Client: How does a minibinder grip a site where aromatic and methionine side chains lie beside serines, histidines, a glutamate and exposed glycine backbone? Covering greasy surface tends to pay, but polar groups stripped of water need new partners.

The target is a DUF4440 domain-containing protein from Pseudomonadota: MTTQKDIMELERRFWQAMVDMDVDTAISLLDRDSVSVSGGGIHAFTPDEYKAMALAGDGRITAFEFSDERVIFPTPDVAVASYRADQSFTVGGERHDMVVYDTTTWVRKNGAWVASAHTETPRQPAS

The starting binder has 66 residues: MSKKSKLQRKKERARKYAEKYRAAGLDSLADDLEEVTNKAKTAKELVQSILQFSKWELQALFVLAD

Co-folded model of the target and the binder:
């Protein structure tokens, strides 16, 4: 039986792969077709397209911490993870911090969980 | 060479990444990055627009460098 803890470990594995620039691990966790939705738009990609995107740039997340984690299972083979992420990244040698509210839809296919959809909403600044 | 504004340098970097994304088949990402790039009137506005992109597209944050 897959638990909330199991799903959040998959989420952490994907985020840690981004921190480590471990593109092979990241794409191993993606569905055949994945979609990302944010204020920047709706962007679908295959694992090969994700790999090309990740290798094209030089920005990186350096740290993350999840909180307010909640996972629901609409069916035994579908999990929707939601969480707050406090993330750090570097730009021009300077550290920046950002809080986002994210969801990831995980689907179990052929005995393995893969991420099919992701949403990300930056926390609005106070006042 | 000729002096370029901070905004113009950031737009040039953003457009180069949009070209890379399009070459990889990521047309919608390239289109959205080009749109925010073309519409931005200040460097601050461009950075703010790019920060709306998700972590899966974190490579766009390199536009913030320098």
């Amino acid at each position: 039986m897959t638990t909330q803890k199991d799903i959040m470990e998959l989420e952490r594995r994907f985020w840690q792969a981004m921190v480590d620039m471990d593109v092979d691990t990241a794409i191993s966790l993606l569905d055949r077709d994945s979609v990302s939705v944010s204020g920047g738009g709706i962007h679908a990609f295959t694992p090969d397209e994700y790999k090309a995107m990740a290798l094209a740039g030089d920005g990186r997340i350096t740290a993350f911490e999840f909180s307010d984690e909640r996972v629901i299972f609409p069916t035994p083979d579908v999990a929707v993870a939601s969480y707050r992420a406090d993330q750090s990244f570097t730009v021009g040698g300077e550290r920046h911090d950002m809080v986002v509210y994210d969801t990831t839809t995980w689907v179990r296919k052929n005995g393995a969980w893969v991420a099919s959809a992701h949403t990300e909403t930056p926390r609005q600044p106070a006042s | 060479m000729s002096k370029k504004s901070k905004l113009q340098r950031k737009k040039e970097r953003a457009r180069k990444y949009a070209e890379k994304y399009r070459a990889a088949g990521l047309d919608s990402l390239a289109d959205d990055l080009e749109e925010v790039t073309n519409k931005a009137k200040t460097a601050k506005e461009l950075v703010q627009s790019i920060l709306q992109f998700s972590k899966w597209e974190l490579q766009a944050l390199f536009v913030l460098a320098d």

Consultant: All structures and effects on binding here are model predictions, with no experiment behind them. I mark the target's residues as such; the rest belong to the four-helix binder. Each variant is built on the current lead and compared with it.

Client: What does p.Lys20Arg + p.Leu29Arg do, in helices 1 and 2?

Consultant: It is predicted to destabilize the complex, so the starting design remains the current lead. Arg20 only grazes target Ala56, where lysine rests. Arg29 keeps leucine's contacts with target His43 and Met53, but its charge may suit that partly greasy surface poorly.

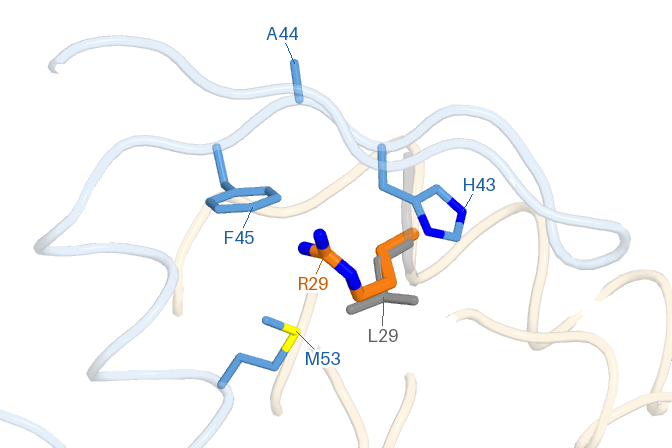
The p.Leu29Arg site with target His43 and Met53, showing the old side chain in gray, the new in orange and target residues in blue. Throughout, dashed lines are the polar contacts of just the one model drawn; the discussion ignores those that don't recur across predictions.

Client: And p.Leu26Pro + p.Ala60Ser?

Consultant: Predicted affinity rises, and this becomes the current lead. Pro26 retains leucine's contacts with target Glu49 and Met53 and may stiffen its loop. In helix 4, Ser60 brushes target Gly57 and Asp58, whereas alanine has no lasting contact. Either substitution could be responsible.

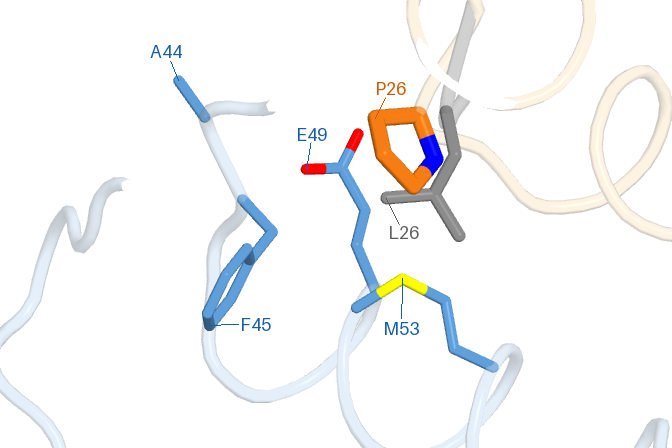
The p.Leu26Pro site with target Phe45, Glu49 and Met53.

Client: What about p.Val47Ile + p.Gln59Asn?

Consultant: Computed binding is about level, so neither is kept. Position 47, in helix 3, stays off the target. Position 59, in helix 4, trades a backbone hydrogen bond with target Gly59 for a bond to the backbone of target Met53, perhaps an even exchange.

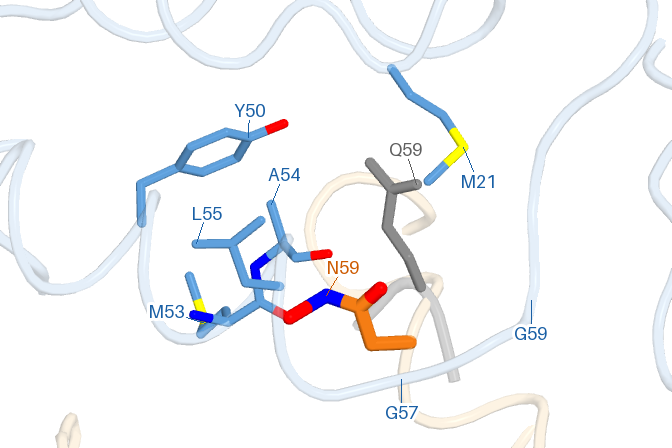
The p.Gln59Asn site with target Met53, Gly57 and Gly59.

Client: And p.Ala18Val + p.Asp27His, in helices 1 and 2?

Consultant: The pair is predicted to be harmless but no improvement, and the current lead stays. Neither position engages the target steadily, before or after.

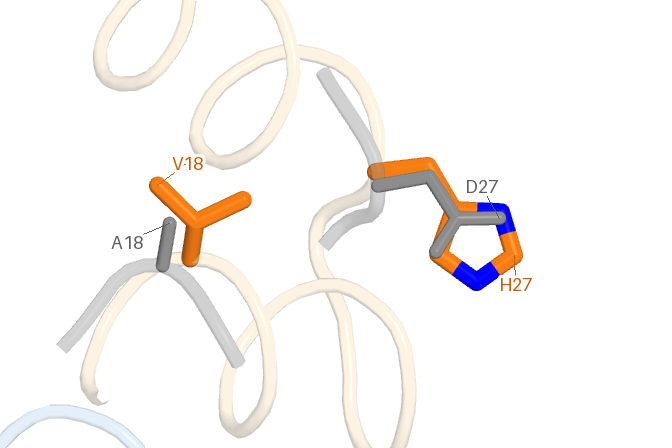
The p.Ala18Val + p.Asp27His sites, with no target residue near enough to draw.

Client: How does p.Gln52Ser + p.Lys55Leu fare?

Consultant: It comes out behind in the prediction and is dropped. Ser52, ending helix 3, preserves the backbone hydrogen bonds to target Ser38, Gly39 and Gly40. Leu55, opening helix 4, meets target Gln87 but forfeits lysine's salt bridge to target Glu120, possibly without enough packing in return.

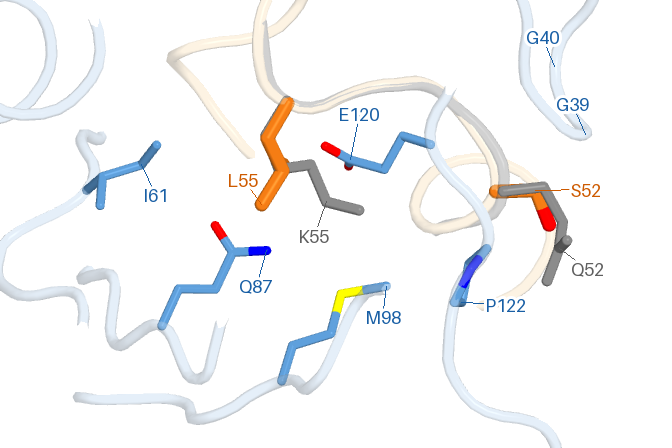
The p.Gln52Ser + p.Lys55Leu sites with target Gly39, Gly40, Gln87 and Glu120.

Client: What of p.Gln59Met + p.Leu61Met, both in helix 4?

Consultant: Predicted affinity hardly moves, and neither is adopted. Position 59 loses its backbone bond to target Gly59, and position 61 leaves target Phe89 and Val91. The contacts don't explain why this costs so little.

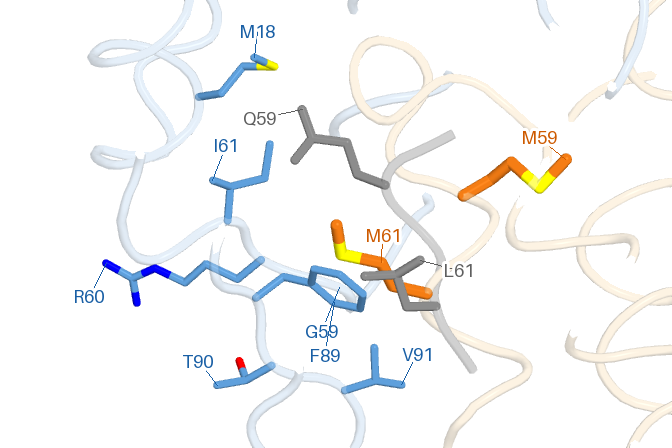
The p.Gln59Met + p.Leu61Met sites with target Gly59, Phe89 and Val91.

Client: And p.Asp32Thr + p.Phe53Asn?

Consultant: Computed binding goes down sharply, so both are discarded. Thr32, in helix 2, still hydrogen-bonds to target His43. In the loop before helix 4, Phe53 lies against target Gly40 and His43, which Asn53 merely skims. Losing that broad ring is the likelier cost.

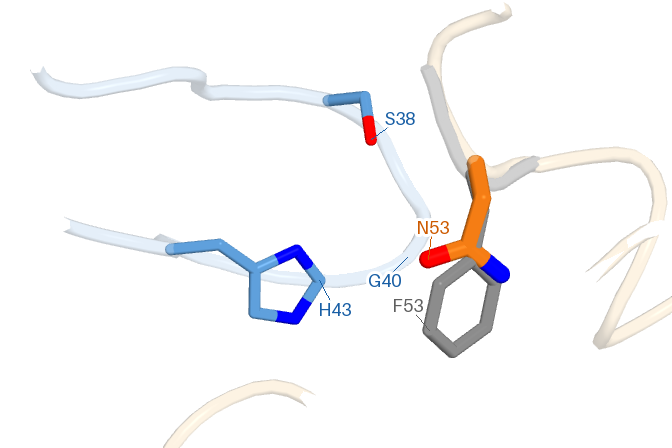
The p.Phe53Asn site with target Ser38, Gly40 and His43.

Client: What follows from p.Lys20Met + p.Asp32Tyr?

Consultant: Predicted affinity falls steeply, and the current lead stands. Met20 cannot make lysine's hydrogen bond to the backbone of target Ala56. Tyr32 leaves target His43 for target Gly39 and Gly40, while Phe53 loses its packing on that histidine and Glu57 its bond to it. Tyrosine may be too bulky here.

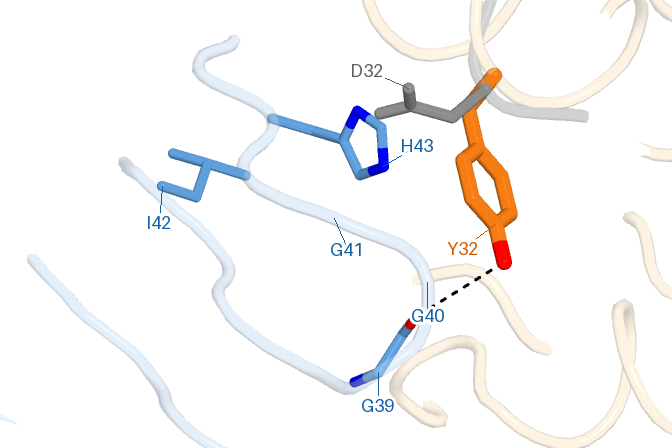
The p.Asp32Tyr site with target Gly39, Gly40 and His43.

Client: And p.Tyr21Arg + p.Phe53Ile?

Consultant: This variant comes out far behind in the prediction and is dropped. Tyr21, in helix 1, covers target Met53 and Ala56, and Phe53 covers target Gly40 and His43. With both rings replaced, the binder cannot be placed reliably, so its new contacts are unknown.

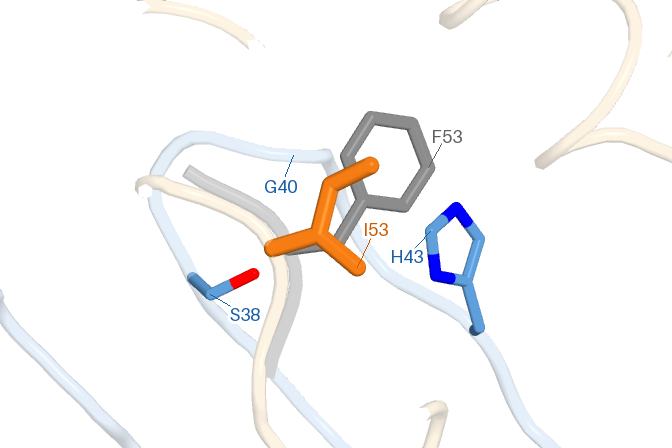
The p.Phe53Ile site with target Ser38, Gly40 and His43.

Client: How about p.Phe53Thr + p.Trp56Met?

Consultant: It is predicted to be very harmful and is set aside. Trp56, in helix 4, nestles among target Phe14, Trp15, Met18 and His118, hydrogen-bonding to the last. Methionine probably underfills that pocket, but Phe53 is lost too, and no trustworthy binding arrangement emerges.

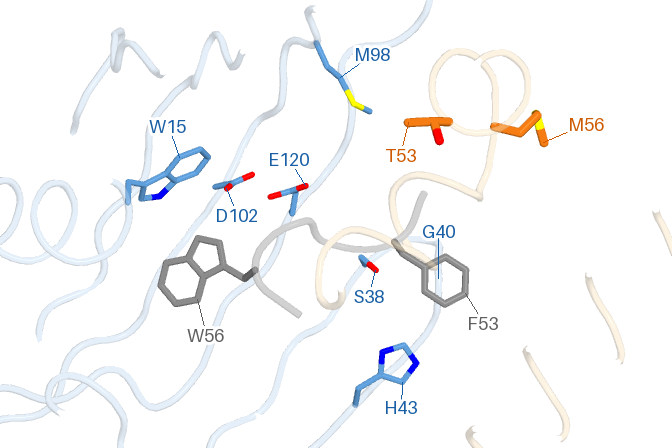
The p.Phe53Thr + p.Trp56Met variant laid onto the earlier design's pose, with target Trp15, Gly40 and His43.

Client: And p.Lys55Met + p.Phe62Leu?

Consultant: Computed binding goes up, giving a new current lead. Met55 gives up the salt bridge to target Glu120 but keeps the backbone bond and reaches target Trp15, Met18 and Ile61, a greasy patch that Leu55 misses. Further along helix 4, Leu62 settles against target Arg60, Ile61 and Phe89, whereas phenylalanine only grazes the surface. Both may contribute.

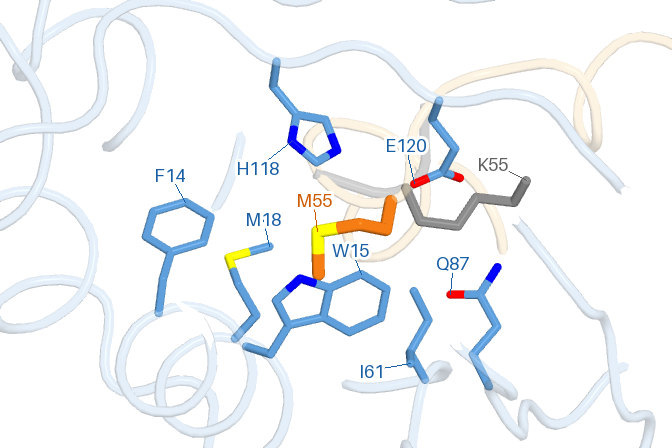
The p.Lys55Met site with target Trp15, Met18, Ile61 and Glu120.

Client: What does p.Tyr21Lys + p.Met55Ser do?

Consultant: It is predicted to destabilize the complex greatly and is not kept. Lys21 scarcely reaches target Met53, where tyrosine rests. Ser55 hydrogen-bonds to target Gln87 and Glu120 but lets go of target Met18 and Ile61. The new polar bonds apparently cannot repay the lost packing.

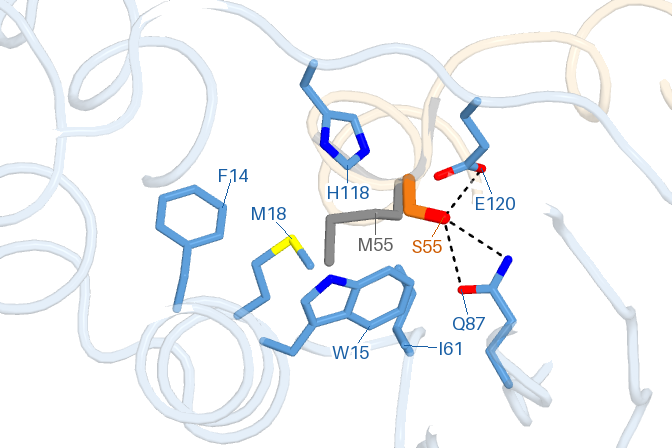
The p.Met55Ser site with target Trp15, Met18, Gln87 and Glu120.

Client: And p.Leu29Phe + p.Gln59Leu?

Consultant: Predicted affinity falls a long way, so the current lead stays. Phe29 keeps leucine's partners, target His43 and Met53. In this lead, Gln59 hydrogen-bonds to the backbone of target Met18, Arg60 and Ile61, while Leu59 holds nothing steadily. Position 59, tolerant earlier, may matter more now that it is so engaged.

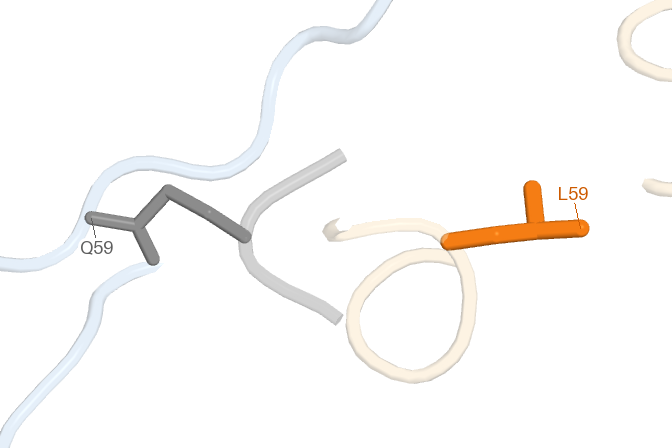
The p.Gln59Leu site, with the old binder laid onto the new pose and no target residue near enough to draw.

Client: What about p.Asp32Tyr + p.Val63Lys?

Consultant: Computed binding goes down heavily, and both are dropped. Lys63, in helix 4, adds a salt bridge to valine's contact with target Asp58, while Tyr32 again moves from target His43 to target Gly39 and Gly40. Two poor variants sharing tyrosine cast suspicion on it, though neither isolates it.

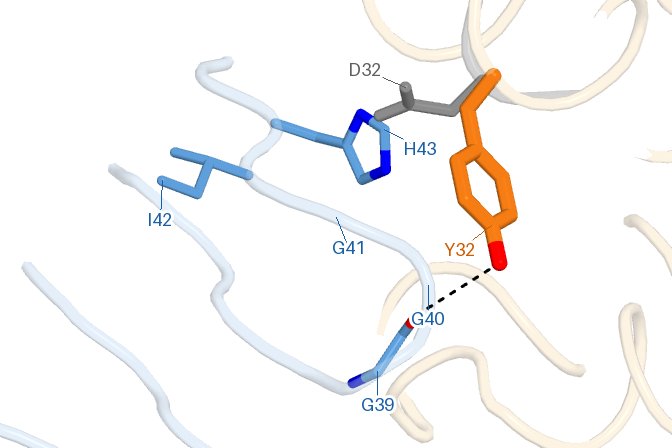
The p.Asp32Tyr site with target Gly39, Gly40 and His43.

Client: And p.Tyr17His + p.Ser54Asp?

Consultant: The pair is predicted to be very harmful and is discarded. His17, in helix 1, loses tyrosine's bond to the backbone of target Ala56. Loop residue Asp54 keeps serine's bond to target Ser36 and adds one to target His118, but puts a negative charge beside target Glu120, which probably repels it.

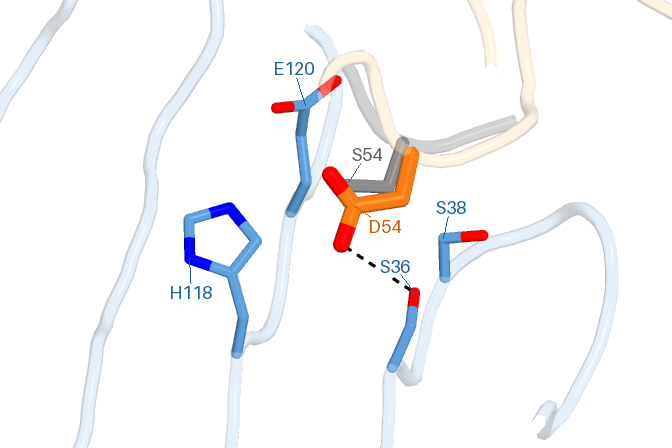
The p.Ser54Asp site with target Ser36, His118 and Glu120.

Client: How does p.Met55Pro + p.Ser60Ala fare?

Consultant: It comes out far behind in the prediction, leaving the current lead unchanged. Pro55 abandons the greasy patch and, lacking an amide hydrogen, loses the backbone bond to target Glu120. Ala60 cannot make the bond that serine now forms with the backbone of target Met53. Any of these losses could count.

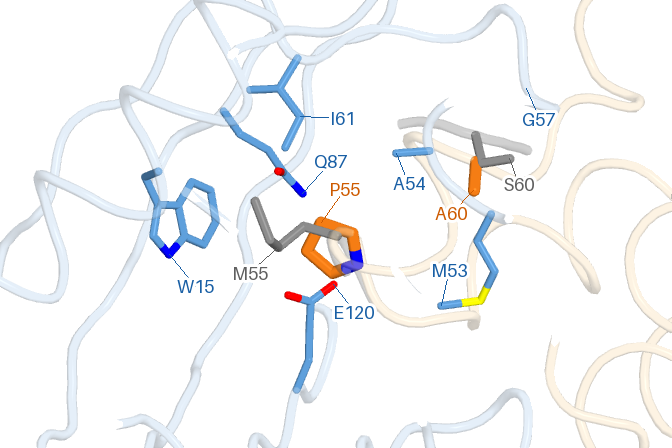
The p.Met55Pro + p.Ser60Ala sites with target Trp15, Met53 and Glu120.

Client: And p.Met55Phe + p.Glu57Leu?

Consultant: Predicted affinity falls sharply, so neither is kept. Phe55 lies against target Gln87 and Met98 instead of methionine's patch. Leu57, in helix 4, still touches target Ser36 and His43 but cannot hydrogen-bond to them as glutamate does, perhaps leaving polar groups buried without partners.

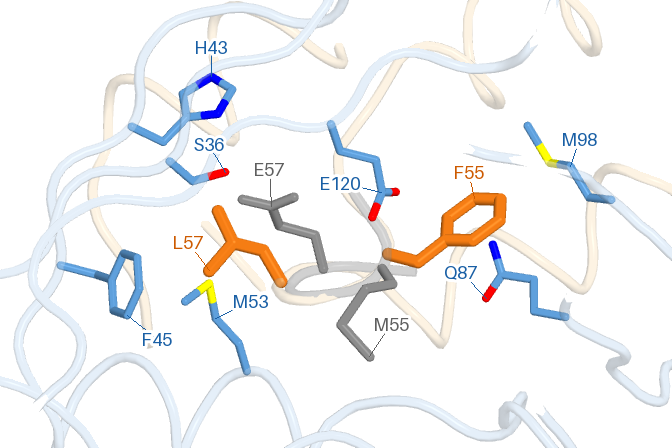
The p.Met55Phe + p.Glu57Leu sites with target Ser36, His43, Gln87 and Met98.

Client: What of p.Lys16Glu + p.Asp32Gln?

Consultant: It is predicted to stabilize the complex and becomes the current lead. Position 16, in helix 1, has no steady target contact either way. Gln32 rests on target Gly40, and target His43 bonds to Ser28 and the Leu29 backbone instead of Asp32 and Glu57. Tyr32 brings a similar rearrangement, so that alone doesn't explain the gain; slimmer glutamine may fit better, or Glu16 may help indirectly.

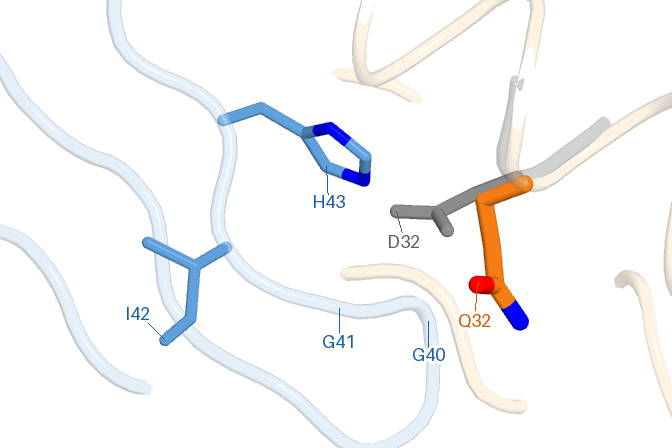
The p.Asp32Gln site with target Gly40 and His43.

Client: And p.Glu57Ile + p.Gln59Leu?

Consultant: Computed binding goes down steeply, and both are dropped. In the current lead, Glu57 hydrogen-bonds to target Ser36 and Gln59 to target Tyr50. Hydrocarbon side chains can do neither, which may be why the variant finds no dependable placement.

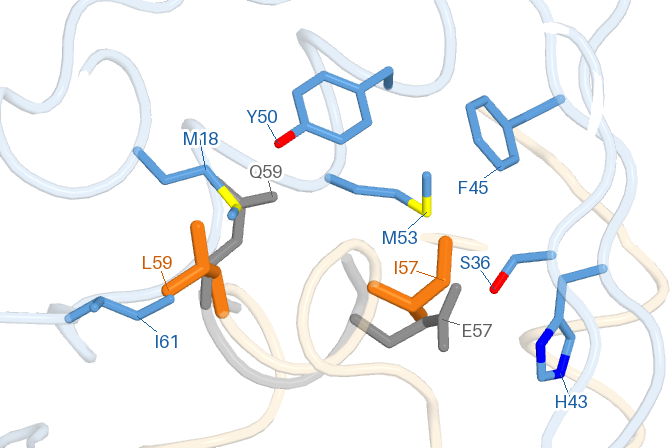
The p.Glu57Ile + p.Gln59Leu sites with target Ser36, His43 and Tyr50.

Client: Which design is best overall?

Consultant: The one carrying p.Lys16Glu + p.Leu26Pro + p.Asp32Gln + p.Lys55Met + p.Ala60Ser + p.Phe62Leu. It comes out far ahead of the start in the prediction, with a confidently modelled interface.

Its sequence is: MSKKSKLQRKKERAREYAEKYRAAGPDSLADQLEEVTNKAKTAKELVQSILQFSMWELQSLLVLAD

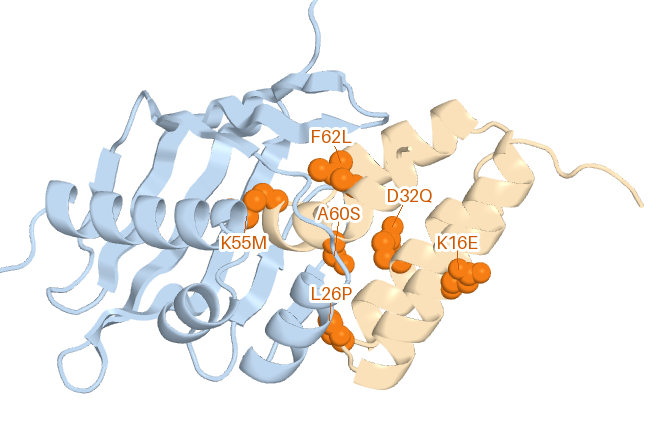
The whole final complex, with the target pale blue, the binder pale orange and side chains that differ from the start as orange spheres.

Client: So what does this target want from a binder?

Consultant: The predictions favor an interface centered on positions 52 to 62, though paired substitutions make each preference an inference. They favor aromatic Phe53 against target Gly40, Trp56 in the pocket by target Phe14 and His118, flexible Met55 reaching target Trp15 and Met18, and Leu62 beside target Ile61 and Phe89.

Between these, they favor polar partners: neutral Ser54 and acidic Glu57 for target Ser36, Gln59 for target Tyr50, and Ser60 for the backbone of target Met53. Backbone bonds tie position 52 to the target's glycine loop and position 55 to target Glu120. Around this core, the favored design has tyrosines at 17 and 21, Pro26, Leu29 and Gln32.

They disfavor variants that remove the aromatic anchors, make 57 purely greasy, or put leucine at 59, arginine at 29, tyrosine at 32 or an acid at 54. At 55, greasiness alone seems insufficient: leucine, phenylalanine and proline all miss the patch that methionine reaches.